# Shaping an antibody against a bacterial nucleotidyltransferase

Our target is a bacterial nucleotidyltransferase: MSDPKVQQSLVNLEAALGRLQEALQEPEENSLVIDGTIQRFEFVLELYWKTLKRILAYGGIQTHTPRETLRQAYQARWLNDEALWLQMLDDRNRTSHLYNEAMARQIYERIKTYLPAMERTFRFLKQQFDISGGG

Our starting antibody Fv, numbered sequentially along each chain, is: VH: QVQLVQSGAEVKKPGASVKVSCKASGYTFTDYFINWVRQATGQGLEWMGWINPKSGIVGYAQKFQGRVTMTRNTSISTAYMELSSLRSEDTAVYYCARGLAYYYESVADYWGQGTTVTVSS VL: QSVLTQPPSVSAAPGQKVTISCSGSSSDIEFGFFSWYQQLPGTAPKLLIYDNNKRASGIPDRFSGSKSGTSATLGITGLQTGDEADYYCGTDEIGDDVEWVFGGGTKLTVL

Structure prediction before any mutation:
């Protein structure tokens, strides 16, 4: 059942989610906190879709892009809300075009909604694909 | 007063194995990843892998996959790195280095003093 | 695997500013976090900067870091003779696995 490389991916993803959670607990009046939170979100989302890709590949489904991977994970019933996850991808793509604090703050506020969804899906993935639970 | 103290220098022949130890003190050993990084004389840093001391789960650099084994003994707060099938190009100083926090596997704030491993025929 | 390119050496006079660049070759490091290390002769590396631009504990604010895409920069102002060292950048490469990659190092000479 458990694949050591899948287990390694889940450990890395858990660590990245912890970094994002920590950033969201910082006072948001400082633009460096907002920028740092966005950077952690981008890292988490990149690692997340590559983790899903690895799990799908272990089950015989090959994918090549983030959008394809999220669609397959949704069809496998690992994601509850395909639209929300696709919105995460859109926001990650927008971060390469951030030109003002208003746009950055809008993305930062949406990340507050994304993190609970990411954590909910992560708990599901651990229960399905991680035999040890990290300890 | 975080401290990482490594085992002493080693001289090995090609084809042998070496096991370097890294004893941690001054913090809760299981709360932080331990990285292993090497540096050949006059060369740069080369990451070899990390271990999560709490779970024992490892992440090895692709270059060392199949030759490196990282372990730990939590009762004595000690991490180990074993490199097998040694070649002359494995001659280097080997460092253990503590992650910044449990979720910072690719950042190291405290480093051991280094262990020189010399591989010569 | 990504290559992080640093200039082999840089130099400046005491009191001046230097910058050390770190340029990546692959999109697999686009979202990685850069860190910077100082290695004085005969010693282990010392963390200066993590998370692209955050100073490690005890590091004076004349050290700064920044990131743009797959590239990073270390800045040192008010240069001191004790800053003469080798400097390494490092970042995450997110391919099939997460790997930590280092630049080749930059020797800083204070003239």
């Amino acid at each position: 059942m458990s694949d050591p490389k899948v287990q390694q991916s889940l450990v890395n993803l858990e660590a990245a989610l912890g970094r994002l959670q920590e950033a969201l607990q910082e006072p948001e009046e400082n633009s460096l906190v907002i920028d740092g939170t966005i950077q952690r979100f981008e890292f988490v989302l990149e690692l997340y879709w590559k983790t899903l890709k690895r799990i799908l590949a272990y089950g015989g489904i090959q994918t090549h892009t983030p959008r394809e991977t999220l669609r397959q994970a949704y069809q496998a019933r690992w994601l509850n809300d395909e639209a929300l996850w696709l919105q995460m991808l859109d926001d990650r793509n927008r971060t390469s075009h951030l030109y003002n604090e208003a746009m950055a703050r809008q993305i930062y506020e949406r990340i507050k909604t994304y993190l609970p969804a990411m954590e909910r899906t992560f708990r599901f993935l651990k229960q399905q694909f991680d035999i040890s639970g990290g300890g | 007063q975080v401290q990482l103290v490594q085992s002493g220098a080693e001289v090995k022949k090609p084809g042998a194995s070496v096991k370097v130890s890294c004893k941690a003190s001054g913090y809760t050993f299981t709360d932080y990843f331990i990285n292993w990084v090497r540096q050949a004389t006059g060369q740069g840093l080369e990451w070899m892998g990390w271990i999560n001391p709490k779970s024992g789960i490892v992440g090895y650099a692709q270059k060392f996959q199949g030759r490196v084994t990282m372990t730990r003994n939590t009762s004595i707060s000690t991490a180990y790195m074993e490199l097998s099938s040694l070649r002359s190009e494995d001659t280097a100083v080997y460092y253990c280095a503590r992650g910044l926090a449990y979720y910072y596997e690719s950042v190291a704030d405290y480093w051991g003093q280094g262990t020189t491993v010399t591989v010569s025929s | 695997q990504s290559v992080l390119t640093q200039p082999p050496s840089v130099s400046a006079a005491p009191g001046q500013k230097v910058t050390i660049s770190c340029s990546g070759s692959s999109s697999d490091i686009e979202f990685g976090f850069f860190s910077w290390y100082q290695q004085l002769p005969g010693t282990a590396p010392k963390l200066l900067i993590y998370d692209n631009n955050k100073r490690a504990s005890g590091i004076p604010d004349r050290f700064s870091g920044s990131k743009s895409g797959t590239s990073a920069t270390l800045g040192i102002t008010g240069l001191q003779t004790g800053d003469e060292a080798d400097y390494y950048c490092g970042t995450d490469e997110i391919g099939d696995d997460v790997e930590w990659v280092f630049g080749g190092g930059t020797k800083l000479t204070v003239l």

Nothing here is measured; every structure and every effect on binding is a prediction.

## The aromatic contacts and their neighbours

We begin with heavy I57→L/heavy Y103→L/light G32→D. The isoleucine rests on target V11, the tyrosine covers A15 and R19, and the glycine grazes F43. Compared with our baseline, the starting antibody, this design is predicted to reduce affinity sharply. No reliable binding arrangement emerges. An acid may sit badly beside the target's phenyl ring, but we cannot separate the changes.

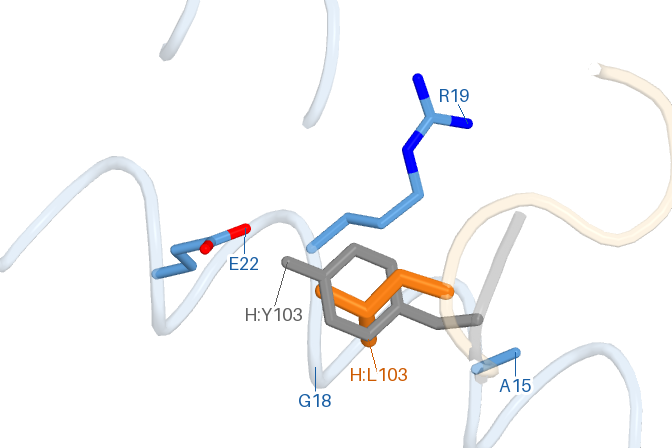
Heavy Y103→L is overlaid on the baseline pose, old side chain gray and new orange, with target A15, R19 and E22 in blue. Only one of the repeated predictions is pictured each time, with dashes for its possible hydrogen bonds; the discussion ignores those that don't recur across predictions.

Next, heavy Y103→D/light F31→Y replaces that same tyrosine and a ring lying against target E42, E46 and R92. The prediction flags this pair as probably tighter, and both changes join the baseline. Light Y31 keeps those neighbours, while heavy D103 only brushes A15 and R19. A hydroxyl may suit the charged patch, or an acid may suit nearby R19.

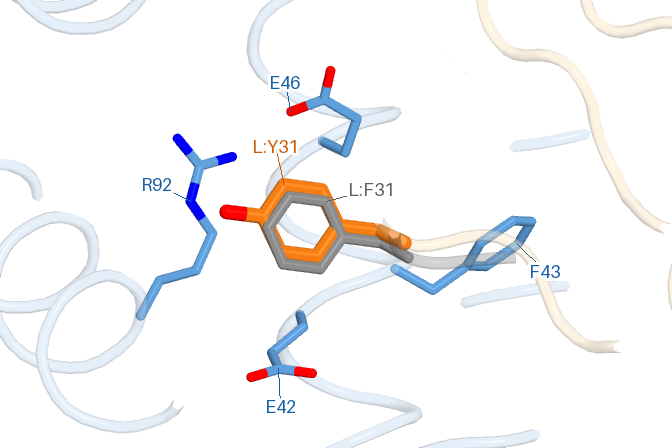
Light F31→Y appears with target E42, F43, E46 and R92.

Now take light F33→Y/light D92→Y. The phenylalanine meets target Q39, R40 and F43, and the aspartate also leans on F43. The computed effect on binding, judged against the baseline, is a reduction, so we keep neither. Light Y33 adds a hydrogen bond to the R40 backbone, but light Y92 hardly reaches F43; that loss may outweigh the gain.

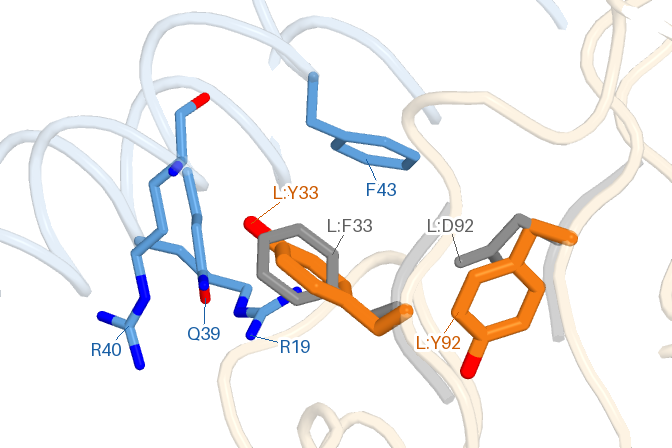
Light F33→Y/light D92→Y is shown with target R19, Q39, R40 and F43.

In heavy Y104→F/light F33→W/light G95→R, we alter a tyrosine touching target A15 and F43, the ring on Q39, R40 and F43, and a glycine skimming K50. The predicted effect is strongly detrimental, and the baseline stands. The complex becomes uncertain; tryptophan may be too bulky, or arginine may repel K50.

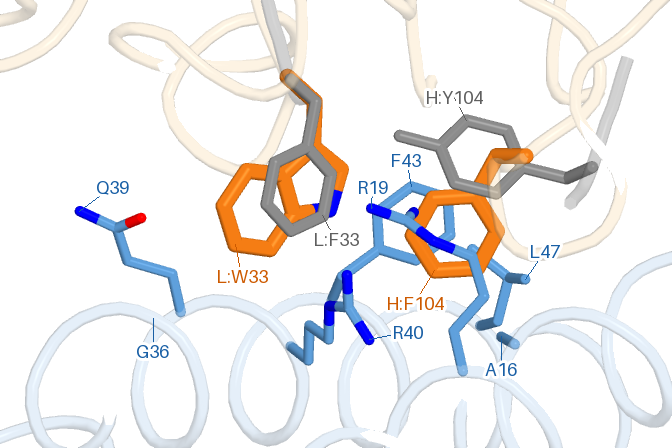
Heavy Y104→F/light F33→W is overlaid on the baseline pose near target R19, Q39, R40 and F43.

Consider heavy N52→L/light D28→N. The asparagine just reaches target V11, and the aspartate forms a salt bridge with K50. Compared with the baseline, this pair is predicted to reduce affinity greatly, and we drop it. Without a dependable structure, we cannot tell whether the lost charge or the new leucine is responsible.

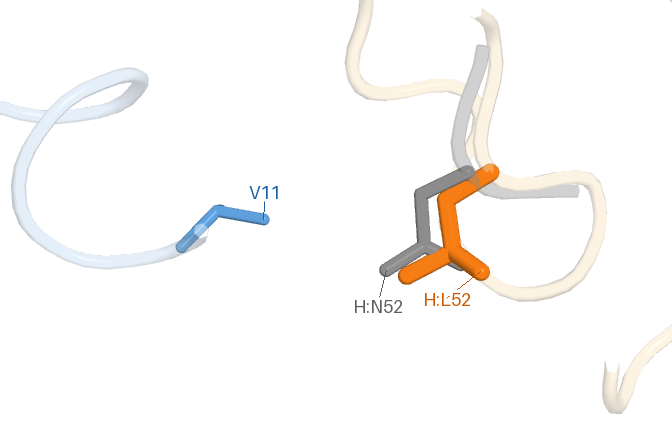
Heavy N52→L is overlaid on the baseline pose beside target V11.

Light Y31→R/light F33→N exchanges two rings, one against target E42, E46 and R92, the other against Q39, R40 and F43. The prediction flags it as probably much looser, so the rings stay. The antibody finds no clear placement, plausibly because flexible or small polar groups cannot replace those broad packing surfaces.

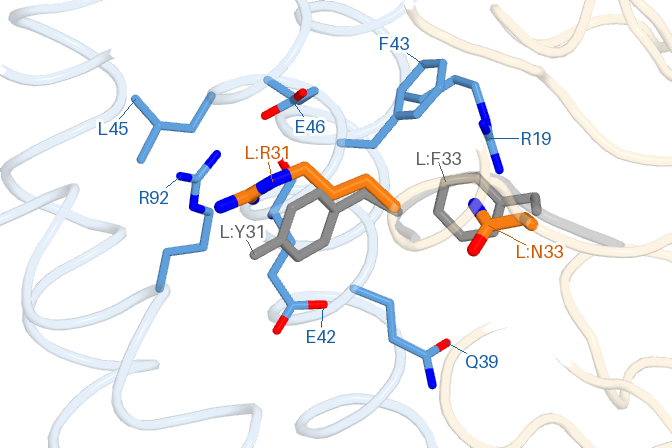
Light Y31→R/light F33→N is overlaid on the baseline pose near target Q39, E42, F43, E46 and R92.

## The heavy chain's third loop

We turn to heavy Y104→N/heavy E105→L. The tyrosine sits against target A15 and F43, while the glutamate has no lasting partner. Judged against the baseline, the modelled effect is an improvement, and we carry both forward. Heavy N104 only grazes R19 and F43, but heavy L105 now meets N12. Trading an unpaired charge for a packing side chain may help, though neither change is tested alone.

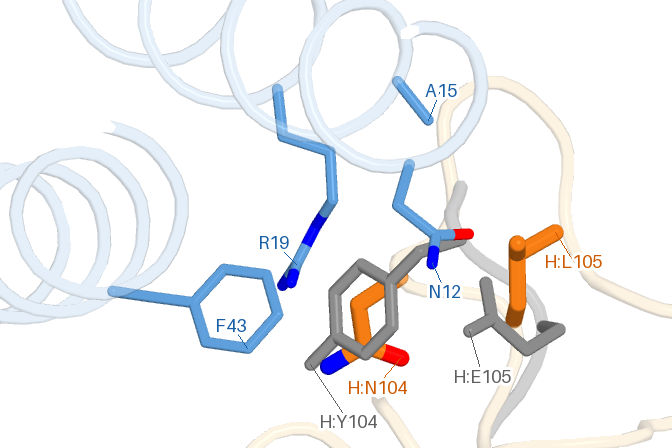
Heavy Y104→N/heavy E105→L appears with target N12, A15, R19 and F43.

## The light chain's acidic residues

What about light D96→Y/light D97→E? The first aspartate hydrogen-bonds through its backbone to target R54; the second forms salt bridges with K5 and R54. The predicted effect is severely detrimental, and both aspartates remain. No trustworthy pose results. Glutamate preserves the charge, so its extra length, or the neighbouring ring, may upset the loop's fit.

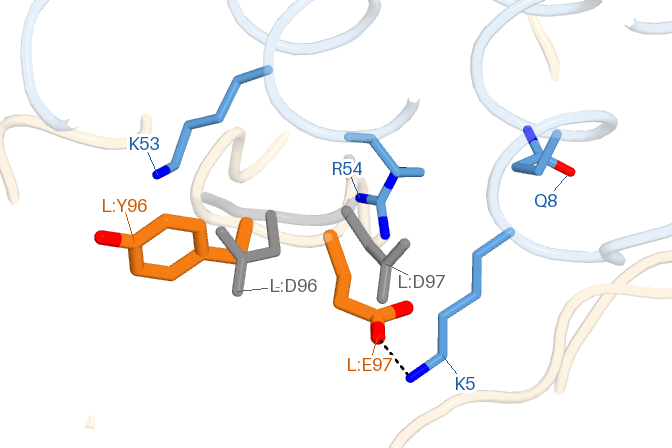
Light D96→Y/light D97→E is shown with target K5, Q8, K53 and R54.

Light D28→N/light D51→S neutralizes one acid paired with target K50 and another paired with R19 and R40. Compared with the baseline, it is predicted to reduce affinity, so we set it aside. Light N28 still hydrogen-bonds to K50, but light S51 has no stable contact. Elsewhere, heavy L105 picks up F43 and light V98 loses L47. The missing salt bridges probably explain the cost.

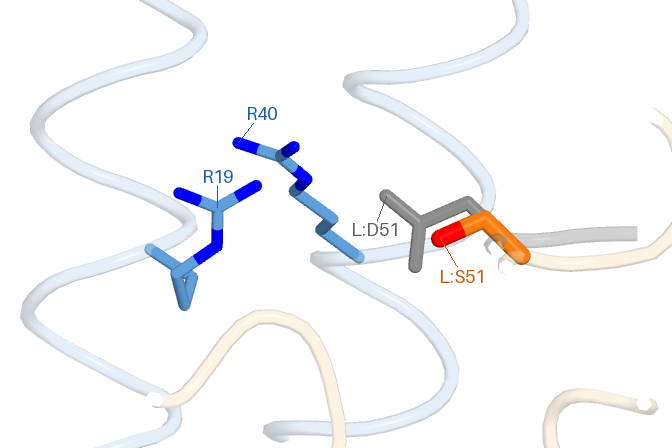
Light D51→S appears with target R19 and R40.

With light D51→P/light V98→I, we replace that same partner of R19 and R40, plus a valine resting on target L47. This is flagged as probably looser, and the baseline holds. The modelled antibody adopts a different pose, with light P51 against F43 and light I98 against K50 and K53. Releasing the two arginines may remove an anchor that sets its orientation.

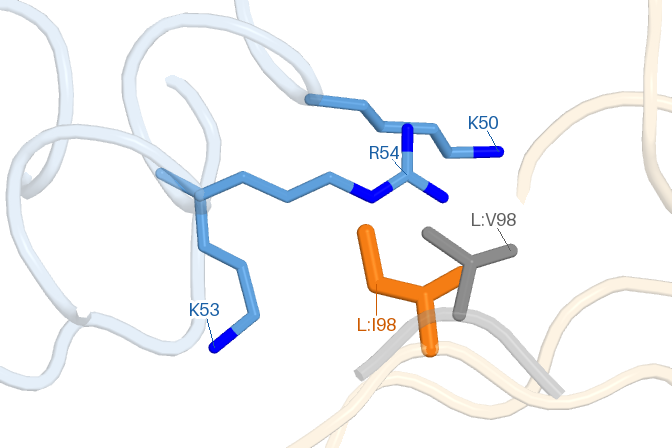
Light V98→I is shown near target K50, K53 and R54, with the old binder overlaid on the new pose.

Next is light N52→Q/light D97→K. The asparagine lightly touches target Q39, and the aspartate pairs with K5 and R54. The computed effect, against the baseline, is a large reduction in binding; neither change is kept. Light Q52 still skims Q39, but light K97 lies against Q8, the pose shifts, and heavy F33 leaves V11. The likely cause is a positive charge introduced between two basic target residues.

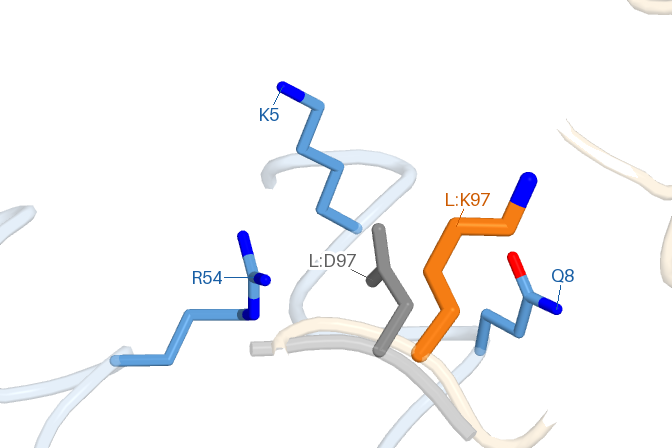
Light D97→K appears with target K5, Q8 and R54.

## Around target F43 and L47

Consider light F33→W/light I94→D/light V98→N. The phenylalanine covers target Q39, R40 and F43. The isoleucine contacts F43, E46 and L47, with a backbone hydrogen bond to K50, and the valine touches L47. The expected effect on binding is strongly detrimental, leaving the baseline unchanged. We get no convincing complex. Polar groups probably suit this greasy patch poorly, and tryptophan may again crowd it.

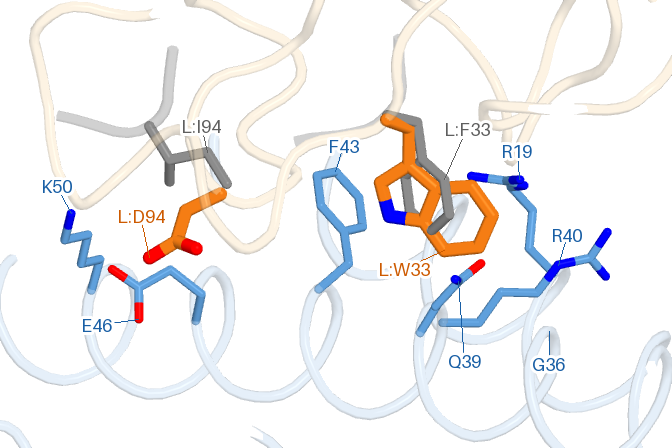
Light I94→D/light F33→W is overlaid on the baseline pose near target Q39, R40, F43, E46 and K50.

Heavy D103→N/light F33→L/light V98→G changes an acid brushing target A15, along with the same phenylalanine and valine. Compared with the baseline, it is predicted to reduce affinity steeply, and we discard it. Its placement is unresolved, but the smaller light-chain residues could leave F43 and L47 poorly covered.

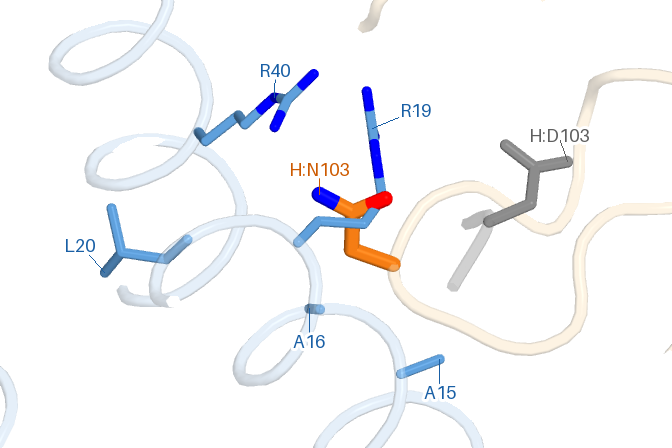
Heavy D103→N is overlaid on the baseline pose near target A15, R19 and R40.

Now try heavy G99→A/light E30→K/light V98→L. Of the old residues, only the valine has a steady contact, target L47. The prediction flags this design as probably tighter, and it becomes the baseline. Light L98 spans N12, F43 and L47, light K30 grazes S96, and heavy A99 has no regular partner. The backbone of light G32 gains a hydrogen bond to Q39, and heavy D103 settles against R19, though close to the like-charged E22. Leucine's longer reach is an attractive explanation, but its companions may contribute.

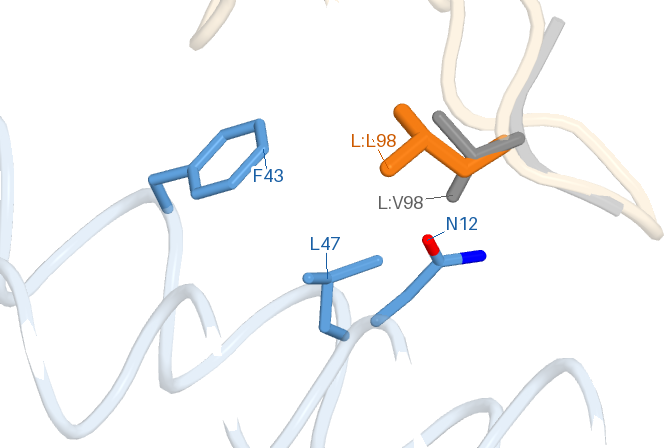
Light V98→L appears with target N12, F43 and L47.

## Light Y31 and the heavy-chain contacts

Take heavy F33→L/light Y31→E/light I94→Q. The phenylalanine rests on target V11. The tyrosine lies against E42, E46 and R92, now also hydrogen-bonding to R92, and the isoleucine covers F43, E46 and L47. Judged against the baseline, the predicted effect is a large reduction in binding, so we keep none of them. No pose is well supported. Glutamate may repel the target's two acids, while glutamine gives up hydrophobic surface.

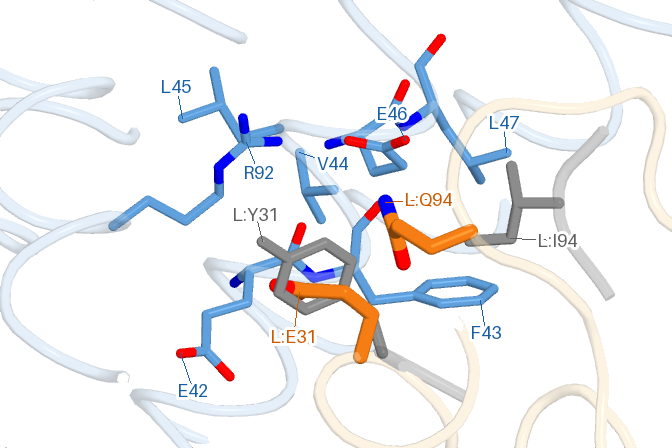
Light Y31→E/light I94→Q is overlaid on the baseline pose near target E42, F43, E46, L47 and R92.

Heavy G59→Y/light Y31→G adds a ring where glycine just reaches target Q8, and removes the one against E42, E46 and R92. The computed effect is highly detrimental, and the baseline stays. With no credible structure, we can only suspect crowding at one site or lost packing at the other.

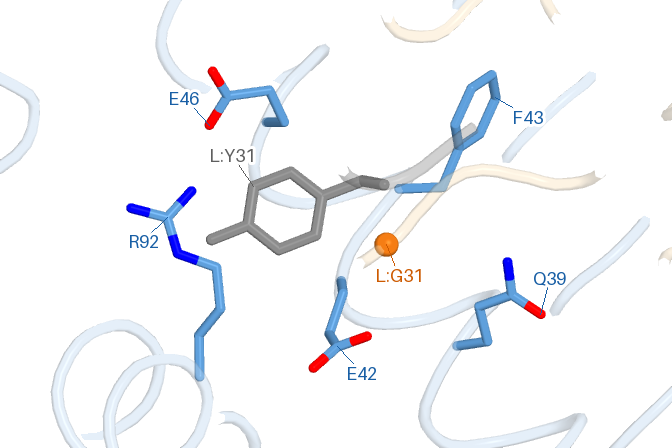
Light Y31→G is overlaid on the baseline pose near target E42, E46 and R92.

Heavy G59→T/heavy D103→E/light Y31→K revisits both sites and lengthens the acid touching target A15 and R19. Compared with the baseline, it is predicted to reduce affinity greatly, and we leave it behind. The geometry is again uncertain. Lysine may be no substitute for a ring, even near acids, and the glutamate may come too close to target E22.

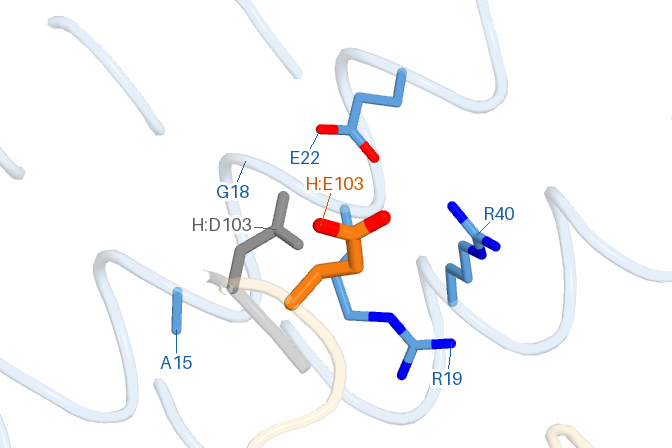
Heavy D103→E is overlaid on the baseline pose near target A15, R19 and E22.

## The whole interface

Our best design carries heavy G99→A/Y103→D/Y104→N/E105→L and light E30→K/F31→Y/V98→L. It is predicted to bind far better than the start, with a confidently modelled interface.

Its sequence is: VH: QVQLVQSGAEVKKPGASVKVSCKASGYTFTDYFINWVRQATGQGLEWMGWINPKSGIVGYAQKFQGRVTMTRNTSISTAYMELSSLRSEDTAVYYCARALAYDNLSVADYWGQGTTVTVSS VL: QSVLTQPPSVSAAPGQKVTISCSGSSSDIKYGFFSWYQQLPGTAPKLLIYDNNKRASGIPDRFSGSKSGTSATLGITGLQTGDEADYYCGTDEIGDDLEWVFGGGTKLTVL

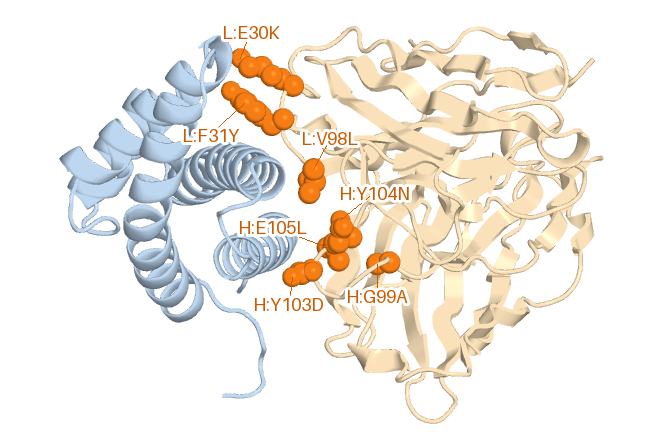
The whole complex shows the target in pale blue, the binder in pale orange and the changed side chains as orange spheres.

So what does this target want? The predictions favor hydrophobic cover for its helical patch at F43 and L47, supplied by light F33, I94 and L98. They favor an aromatic ring at light 31, with tyrosine facing target E42, E46 and R92.

Around that core, they favor aspartates opposite basic residues: light D51 for target R19 and R40, and light D97 for K5 and R54. Heavy F33, W50 and I57 cover target V11, while heavy 103 and 104 accept small polar side chains near R19, with a leucine at heavy 105 touching A15.

Because the changes come in groups, advice on single positions remains an inference. Still, the predictions argue against removing those two light-chain acids, stripping the ring from light 31, resizing light F33, or making light 94 and 98 polar.